Target: 1-deoxy-D-xylulose-5-phosphate synthase, from Bacteria; the sequence may cover only one domain: MTKLRDGNDVAIFGSGIMVSKALEAAKALELEGISVRVLNISTIKPLDREAVIRYASGVDAIVTAEEHTIIGGIGSAVVEALRGVSHAPVEFVGVPDTFGISAEGYGELLTHFKLTSEEVARTVRTLLKGDKK

Starting binder, a nanobody, with residues numbered sequentially along the chain: QVQLVESGGGLVQPGGSLRLSCAASGFTFPYIFFNWYRQVPGQGLEWVTSILNERNINYADSVKGRFTVSRDNPKSTVSLQMNSLKPEDTGVYYCMARPIGGSGNYHWGQGTQVTVSS

Co-folded model of the target and the binder:
């Protein structure tokens, strides 16, 4: 796991092509006064749990961003690593089935099908505002 | 206690103007980064502009040249002058304040409706 950008307000854990989208979102959010930490997760077997806890601490929102059709879910791995730890709310960007939404479990991922920097930024803003669906 | 109250929304014809105001109270010390966002029907929450001071102002491309943000620190207000309004500017406009200096507090107003329609 590699930190690519420092920031104190939000942590984004990204994999694959979504790392570049997370960095673009971080630049846009900086114009809004929101400081974004960006991590690249290249390996989830094993995932460095202590690193996840460290990089997820001290922020107000946590976002995972992945292209699911390539590699298995970093969103579930990050949530599992944070089990039993006090942490900020977590939201996911992913689920890139080109033929439609695939079943991903309990449906949180069914609402995601856009893999853009704009969607990453929108997800951050929604978490920071605290509106519930 | 921090409070933000937006005002100045309304119904206006295309090409018209509106001036939104955001009254801020309860801030005691730090520099405050203000943003305007809008909730556009069918599109979610869109960033419009940010202001820290006269030298740190940013606009979304969609509003550059038409919108002007300003602040009056003695009156604790932020204003958004919106000119040459278009139907796509329709939405609920929110003021957000972010104190600089490591607080995780993001303070949001309740929003003011702007409707641009013939």
């Amino acid at each position: 796991m590699t930190k690519l950008r420092d920031g104190n307000d939000v942590a984004i854990f990204g994999s694959g092509i979504m790392v570049s989208k997370a960095l673009e979102a971080a630049k846009a959010l900086e114009l809004e006064g929101i400081s974004v930490r960006v991590l690249n997760i290249s390996t989830i077997k094993p995932l460095d749990r202590e690193a996840v806890i460290r990089y997820a601490s001290g922020v107000d929102a946590i976002v995972t961003a992945e292209e699911h059709t390539i590699i298995g879910g970093i969103g579930s791995a990050v949530v599992e690593a944070l089990r039993g730890v006090s942490h900020a709310p977590v939201e996911f960007v992913g689920v890139p089935d080109t033929f439609g939404i695939s079943a991903e479990g309990y449906g949180e991922l069914l609402t995601h099908f856009k893999l853009t920097s704009e969607e990453v930024a929108r997800t951050v803003r929604t978490l920071l505002k605290g509106d519930k669906k | 206690q921090v409070q933000l109250v937006e005002s100045g929304g309304g119904l206006v014809q295309p090409g018209g103007s509106l001036r939104l105001s955001c009254a801020a109270s309860g801030f005691t010390f730090p520099y405050i980064f203000f943003n305007w966002y809008r909730q556009v029907p069918g599109q979610g929450l869109e960033w419009v502009t940010s202001i820290l001071n006269e030298r740190n102002i940013n606009y979304a491309d969609s509003v550059k040249g038409r919108f002007t943000v300003s602040r009056d620190n003695p009156k604790s207000t932020v204003s958004l002058q919106m000119n040459s309004l278009k139907p796509e500017d329709t939405g609920v406009y929110y003021c957000m304040a972010r104190p600089i200096g490591g607080s995780g507090n993001y303070h949001w107003g309740q929003g003011t409706q702007v409707t641009v329609s013939s």

The structures described here were computed, not measured, and so were the changes in binding, which reflect how a structure prediction model scored each variant's interface.

The first variant carried the mutation S50T in CDR2, the second of the binder's three variable loops. In the starting design, the S50 side chain made a hydrogen bond to the backbone of the target's L31. Carrying S50T, the binder was predicted to bind far worse than the running best, which remained the starting design. The model gave no dependable placement for T50, so its contacts could not be read. Threonine keeps the hydroxyl but is bulkier, and the extra size may not have been tolerated at this position.

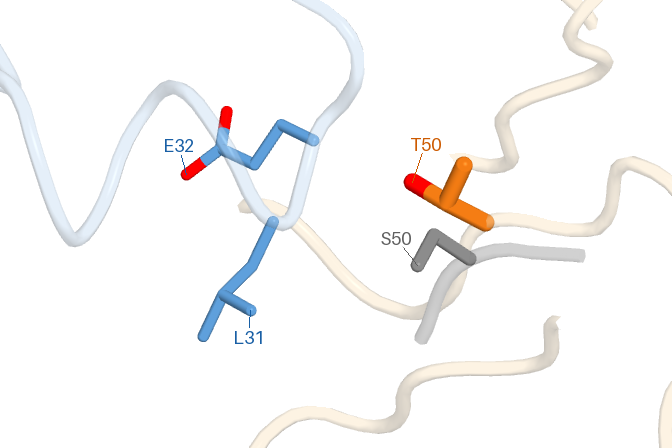
Close-up of S50T beside the target's L31 and E32, with the old side chain in gray, the new one in orange and the target's residues in blue. Only one of the repeated predictions is pictured each time, with dashes for its possible hydrogen bonds; the text counts only contacts that most of the models share.

The next mutation was N35K, in CDR1. N35 lay against the target's E32, and its side chain formed a hydrogen bond to that residue's backbone. N35K in the binder was predicted to weaken binding to the target severely, and the starting design was kept. No trustworthy position emerged for K35. A lysine could in principle have paired with the acidic E32, but it is longer than asparagine and charged, and this probably suited the site poorly.

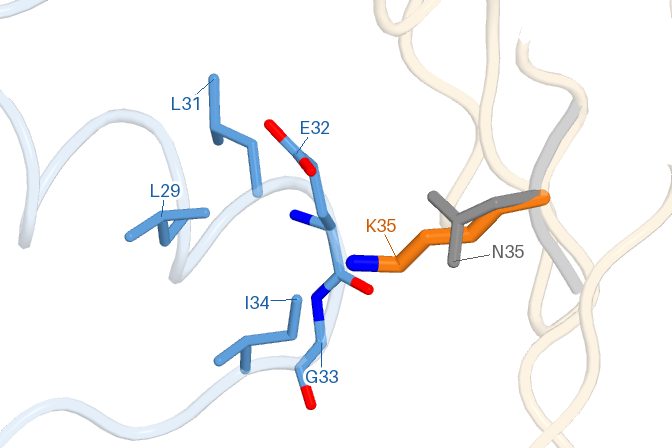
Close-up of N35K, the variant laid onto the earlier design's pose, with the target's L29, L31, E32, G33 and I34.

R98Y then replaced an arginine in CDR3. R98 formed a salt bridge with the target's D9, and its side chain also made a hydrogen bond to the backbone of the target's G33. Predicted binding strength for the R98Y variant seemed much lower than for the running best, so the mutation was dropped. The model could not place Y98 reliably. Tyrosine is uncharged and cannot form a salt bridge with D9, and the loss of that charge pairing is the likeliest reason for the drop.

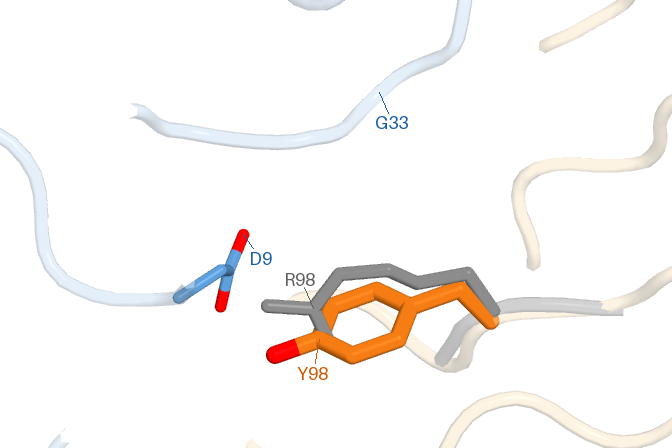
Close-up of R98Y, the variant laid onto the earlier design's pose, with the target's D9 and G33.

Also in CDR3, the mutation Y106F removed a single hydroxyl group. Y106 had made a hydrogen bond to the target's D9 and rested against D9, D60 and L128. Carrying Y106F, the binder was predicted to bind far better than the running best, and it became the new running best. F106 gave up the hydrogen bond but still lay against D9 and L128, and it now reached the target's I34 as well. A plausible reason is that a less polar ring suited the greasy I34 and L128 better, by more than the lost hydrogen bond had been worth.

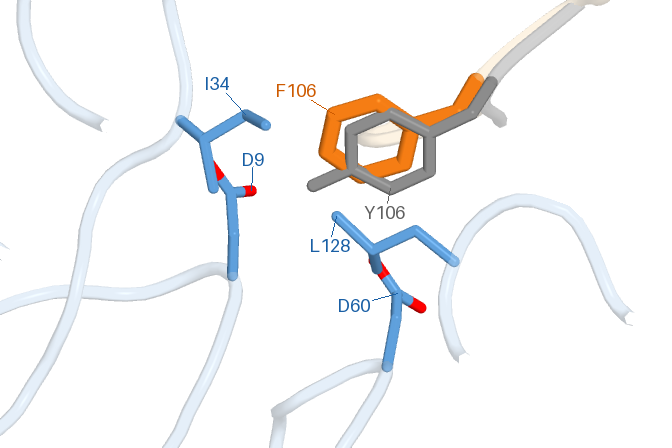
Close-up of Y106F beside the target's D9, I34, D60 and L128.

F106L tested the same position again. F106 was now in contact with the target's D9, I34 and L128. F106L in the binder was predicted to weaken binding to the target, and F106 was retained. L106 kept only its contact with L128, although the binder's M96 picked up a new one with I34. Leucine is hydrophobic but smaller than phenylalanine and not aromatic, so it probably filled this part of the interface less completely.

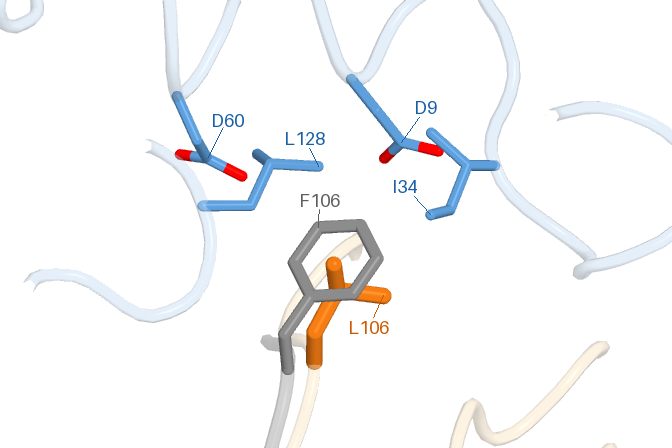
Close-up of F106L beside the target's D9, I34, D60 and L128.

In CDR1, the mutation F33V shortened a side chain that lay across the target's L31, E32 and G33. Predicted binding strength for the F33V variant seemed lower than for the running best, which was left unchanged. V33 touched only E32. Elsewhere, the binder's R98 gained a contact with G33, but S50 lost its hydrogen bond to the backbone of L31. The smaller valine covered less of the target, and this, along with the lost hydrogen bond, may account for the result.

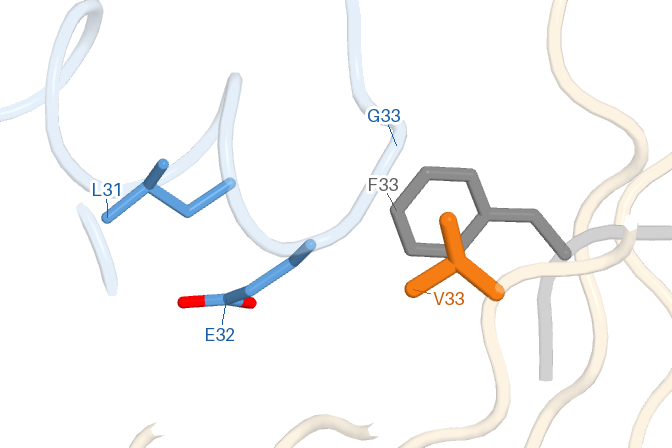
Close-up of F33V beside the target's L31, E32 and G33.

N58W placed a large aromatic residue in CDR2. N58 had been only marginally in contact with the target's L31. Carrying N58W, the binder was predicted to bind far worse than the running best, and N58 stayed. The model offered no reliable position for W58. The contacts therefore do not explain the result, though the sheer size of tryptophan is a possible cause in this version of the binder.

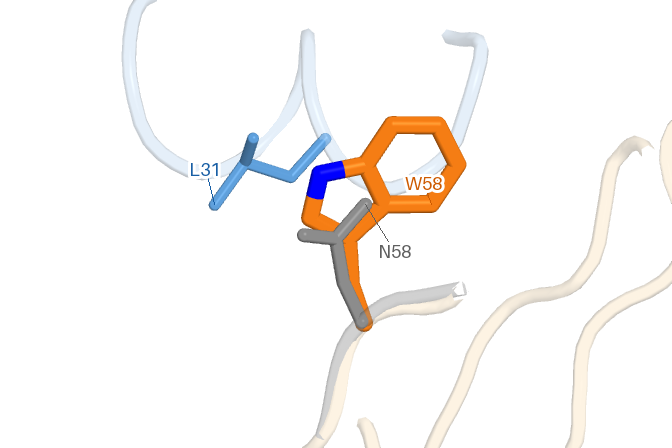
Close-up of N58W, the variant laid onto the earlier design's pose, with the target's L31.

The next variant combined two mutations, R55G in CDR2 and F106W in CDR3. R55 had no steady contact with the target, while F106 lay against the target's D9, I34 and L128. Together, R55G and F106W in the binder were predicted to strengthen binding to the target, and both were carried forward. G55 still made no steady contact. W106 kept all three of its predecessor's contacts and added a hydrogen bond to the target's D60. The backbone of the binder's G104 also bonded to D60, and W47 gained a contact with L31 as F33 lost its own. Tryptophan offers a broad aromatic surface and a polar group, which fits these gains, but the two mutations were not tested separately, so neither can be given the credit.

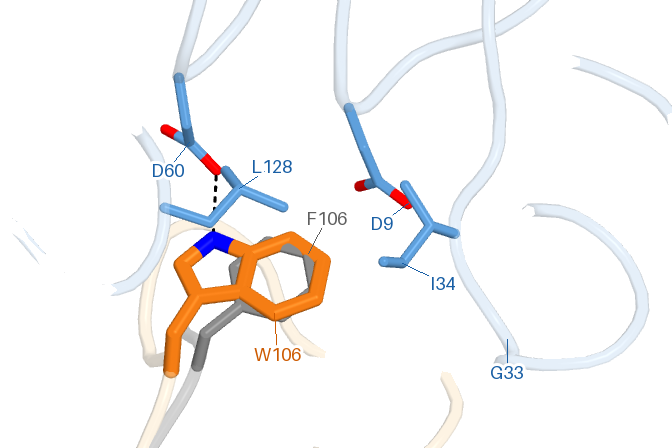
Close-up of F106W beside the target's D9, G33, I34, D60 and L128.

F34Y added a hydroxyl group to a CDR1 residue that had no steady contact with the target. Predicted binding strength for the F34Y variant seemed level with the running best, and F34 was kept. Y34 made no steady contact either, and a small change in polarity away from the interface would be expected to matter little.

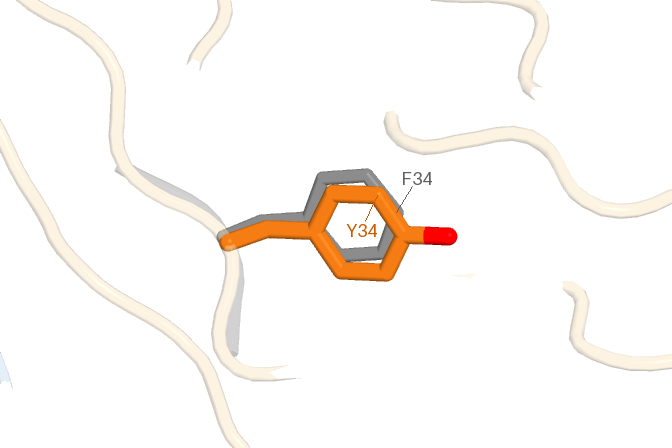
Close-up of F34Y, where no target residue is close enough to be drawn.

W106E replaced the aromatic residue in CDR3 with an acidic one. W106 was in contact with the target's D9, I34 and L128 and made a hydrogen bond to D60. Carrying W106E, the binder was predicted to bind far worse than the running best, so W106 remained. E106 had no dependable placement. Its negative charge would sit poorly near the acidic D9 and D60, and it brings none of the aromatic surface that the site had held, so repulsion is a likely contributor.

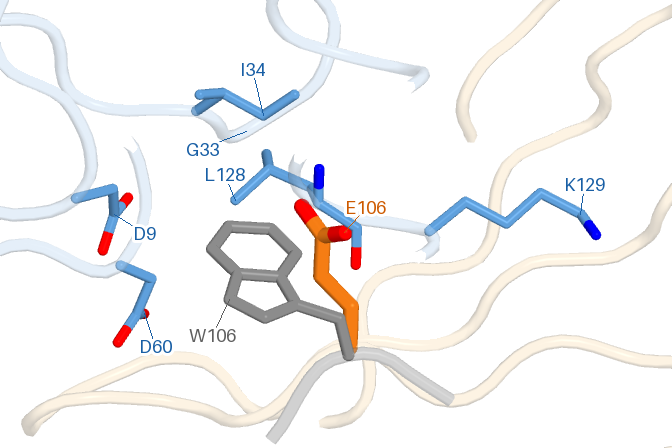
Close-up of W106E, the variant laid onto the earlier design's pose, with the target's D9, G33, I34, D60, L128 and K129.

A second double variant carried F33Y in CDR1 and R98G in CDR3. F33 had rested against the target's E32 and G33, and R98 had formed the salt bridge with D9. F33Y and R98G in the binder were together predicted to weaken binding to the target severely, and neither was kept. The binder shifted on the target, and neither Y33 nor G98 made a steady contact. Also lost were the contacts of L45 with K129 and of W47 with L31, and the hydrogen bond from the backbone of G104 to D60. Glycine has no side chain with which to pair with D9, which may have mattered, but the pairing of mutations leaves their shares unknown.

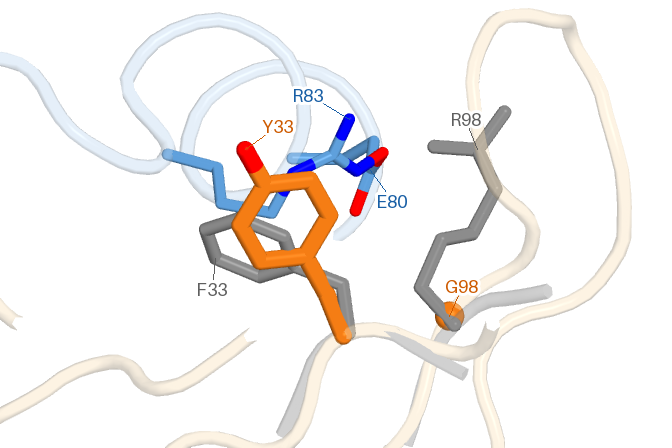
Close-up of F33Y and R98G, the old binder laid onto the new pose, with the target's E80 and R83.

F33N exchanged the same CDR1 phenylalanine, still in contact with the target's E32 and G33, for a smaller, polar residue. Predicted binding strength for the F33N variant seemed higher than for the running best, and N33 was carried forward. N33 itself only grazed G33. The clearest gain was at a distance, where the side chain of the binder's N58 made a hydrogen bond to the backbone of L31. That bond may have helped, but the contacts do not show why replacing F33 with asparagine should have produced it.

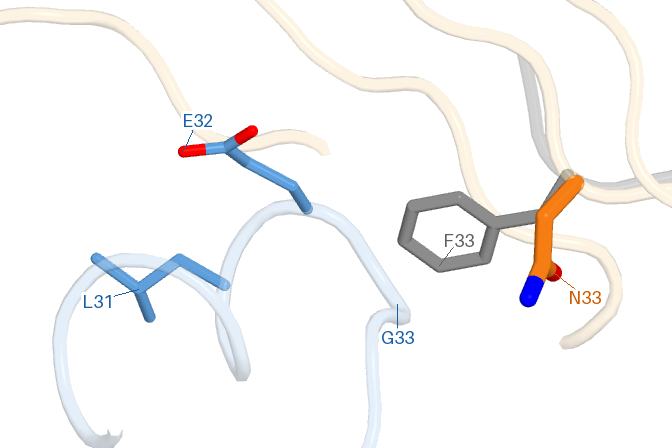
Close-up of F33N beside the target's L31, E32 and G33.

S103G stripped the side chain from a CDR3 serine that made a hydrogen bond to the target's D60. Carrying S103G, the binder was predicted to bind about as well as the running best, and S103 was kept. G103 was left with only a slight contact with D60. The serine's hydrogen bond therefore seems to have added little, perhaps because W106 and the backbone of G104 also bonded to D60.

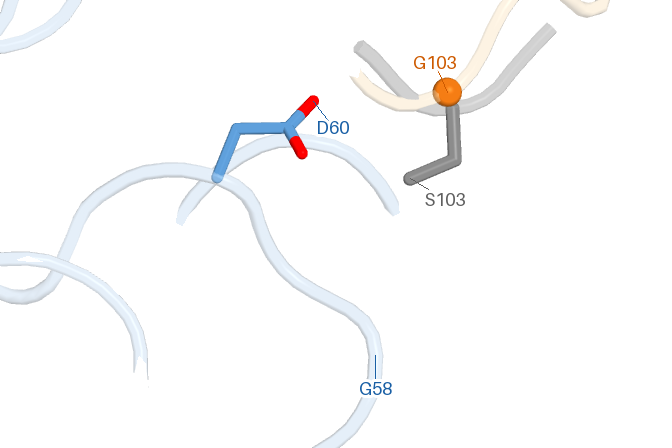
Close-up of S103G beside the target's G58 and D60.

Another double variant joined N33D in CDR1 with S50K in CDR2. N33 had only a slight contact with the target's G33, while the S50 side chain made its hydrogen bond to the backbone of L31. N33D and S50K in the binder were together predicted to weaken binding to the target severely, and both were discarded. Neither new residue could be placed with confidence. Both mutations introduced a charge, and lysine is also much larger than serine. Either could have done the harm, and the pair does not show which did.

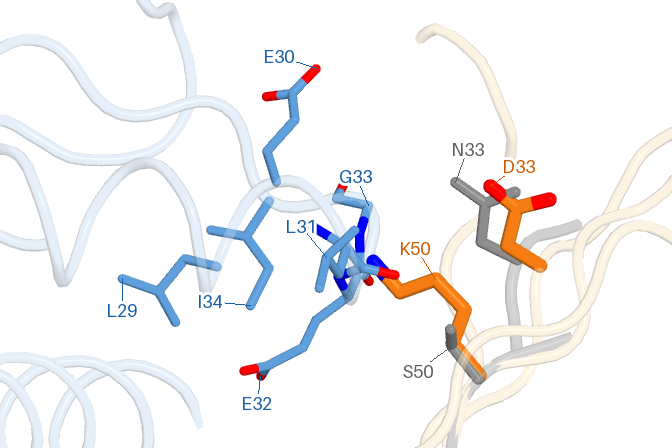
Close-up of S50K and N33D, the variant laid onto the earlier design's pose, with the target's L29, E30, L31, E32, G33 and I34.

S103K returned to the CDR3 serine with its hydrogen bond to the target's D60, this time adding a long, positively charged side chain. Predicted binding strength for the S103K variant seemed level with the running best, and S103 again stayed. K103 came only lightly near the target's G58, V59 and D60. Opposite charges might have been expected to help, but no firm contact with D60 formed, which fits the lack of a gain.

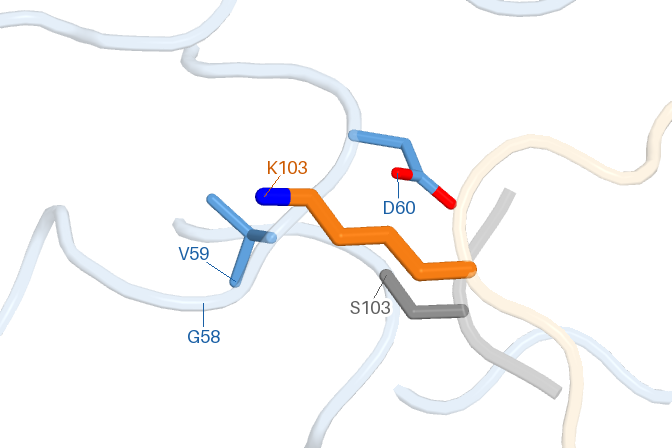
Close-up of S103K beside the target's G58, V59 and D60.

N58F in CDR2 was combined with G104S in CDR3. N58 lay against the target's L31 and made a hydrogen bond to its backbone, while the backbone of G104 bonded to D60. Carrying N58F and G104S, the binder was predicted to bind about as well as the running best, which was not replaced. F58 kept its contact with L31 but lost the hydrogen bond, and S104 still made one to D60. Hydrophobic contact may have made up for the lost bond at position 58, though the two mutations were not separated.

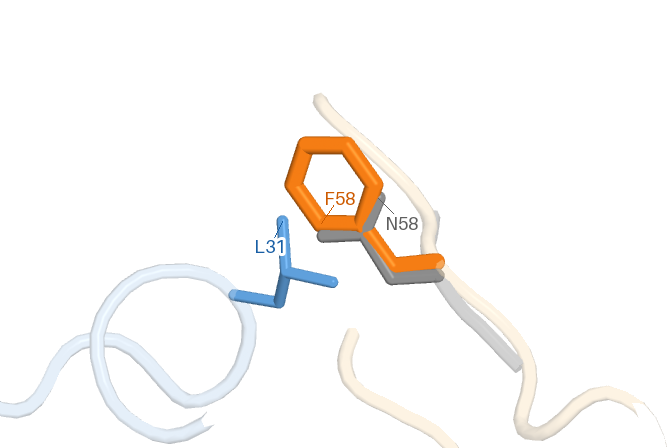
Close-up of N58F beside the target's L31.

The best design overall was therefore the F33N variant, which differed from the start by F33N, R55G and Y106W and was predicted to bind far better: QVQLVESGGGLVQPGGSLRLSCAASGFTFPYINFNWYRQVPGQGLEWVTSILNEGNINYADSVKGRFTVSRDNPKSTVSLQMNSLKPEDTGVYYCMARPIGGSGNWHWGQGTQVTVSS

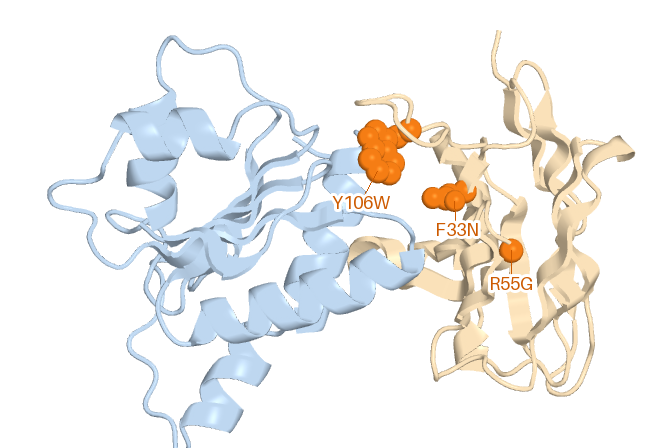
The whole final complex, with the target in pale blue, the binder in pale orange and the side chains that differ from the start as orange spheres.

Taken together, the predictions favored a binder with an aromatic residue at position 106, set among the target's D9, I34, D60 and L128. Phenylalanine was preferred to tyrosine and leucine there, and tryptophan did better still, although it arrived together with R55G. Glutamate was strongly disfavored. At position 98, arginine was favored for its salt bridge with D9. Tyrosine there was much worse, and glycine also failed, though in a double variant.

Around the target's L31 and E32, the predictions favored small or medium polar side chains that bond to the backbone: serine at position 50 and asparagine at position 35. Threonine or lysine in place of that serine, the lysine only as part of a pair, and lysine in place of that asparagine, all came with large losses. Position 33 favored asparagine over phenylalanine, and phenylalanine over valine, for reasons the contacts only partly show. Position 58 suited asparagine. Tryptophan there was strongly disfavored in an earlier version of the binder, while phenylalanine was tolerated later alongside G104S.

Positions 34 and 103 appeared permissive, and the serine's bond to D60 seemed dispensable. The framework residues Y37, L45, W47, Y94 and W108 supplied further contacts, mainly with E32, R125 and K129, but they were never varied, so their importance is untested. The main things to avoid, on these predictions, are negative charge close to D9 and D60, loss of the positive charge facing D9, and added bulk at position 50.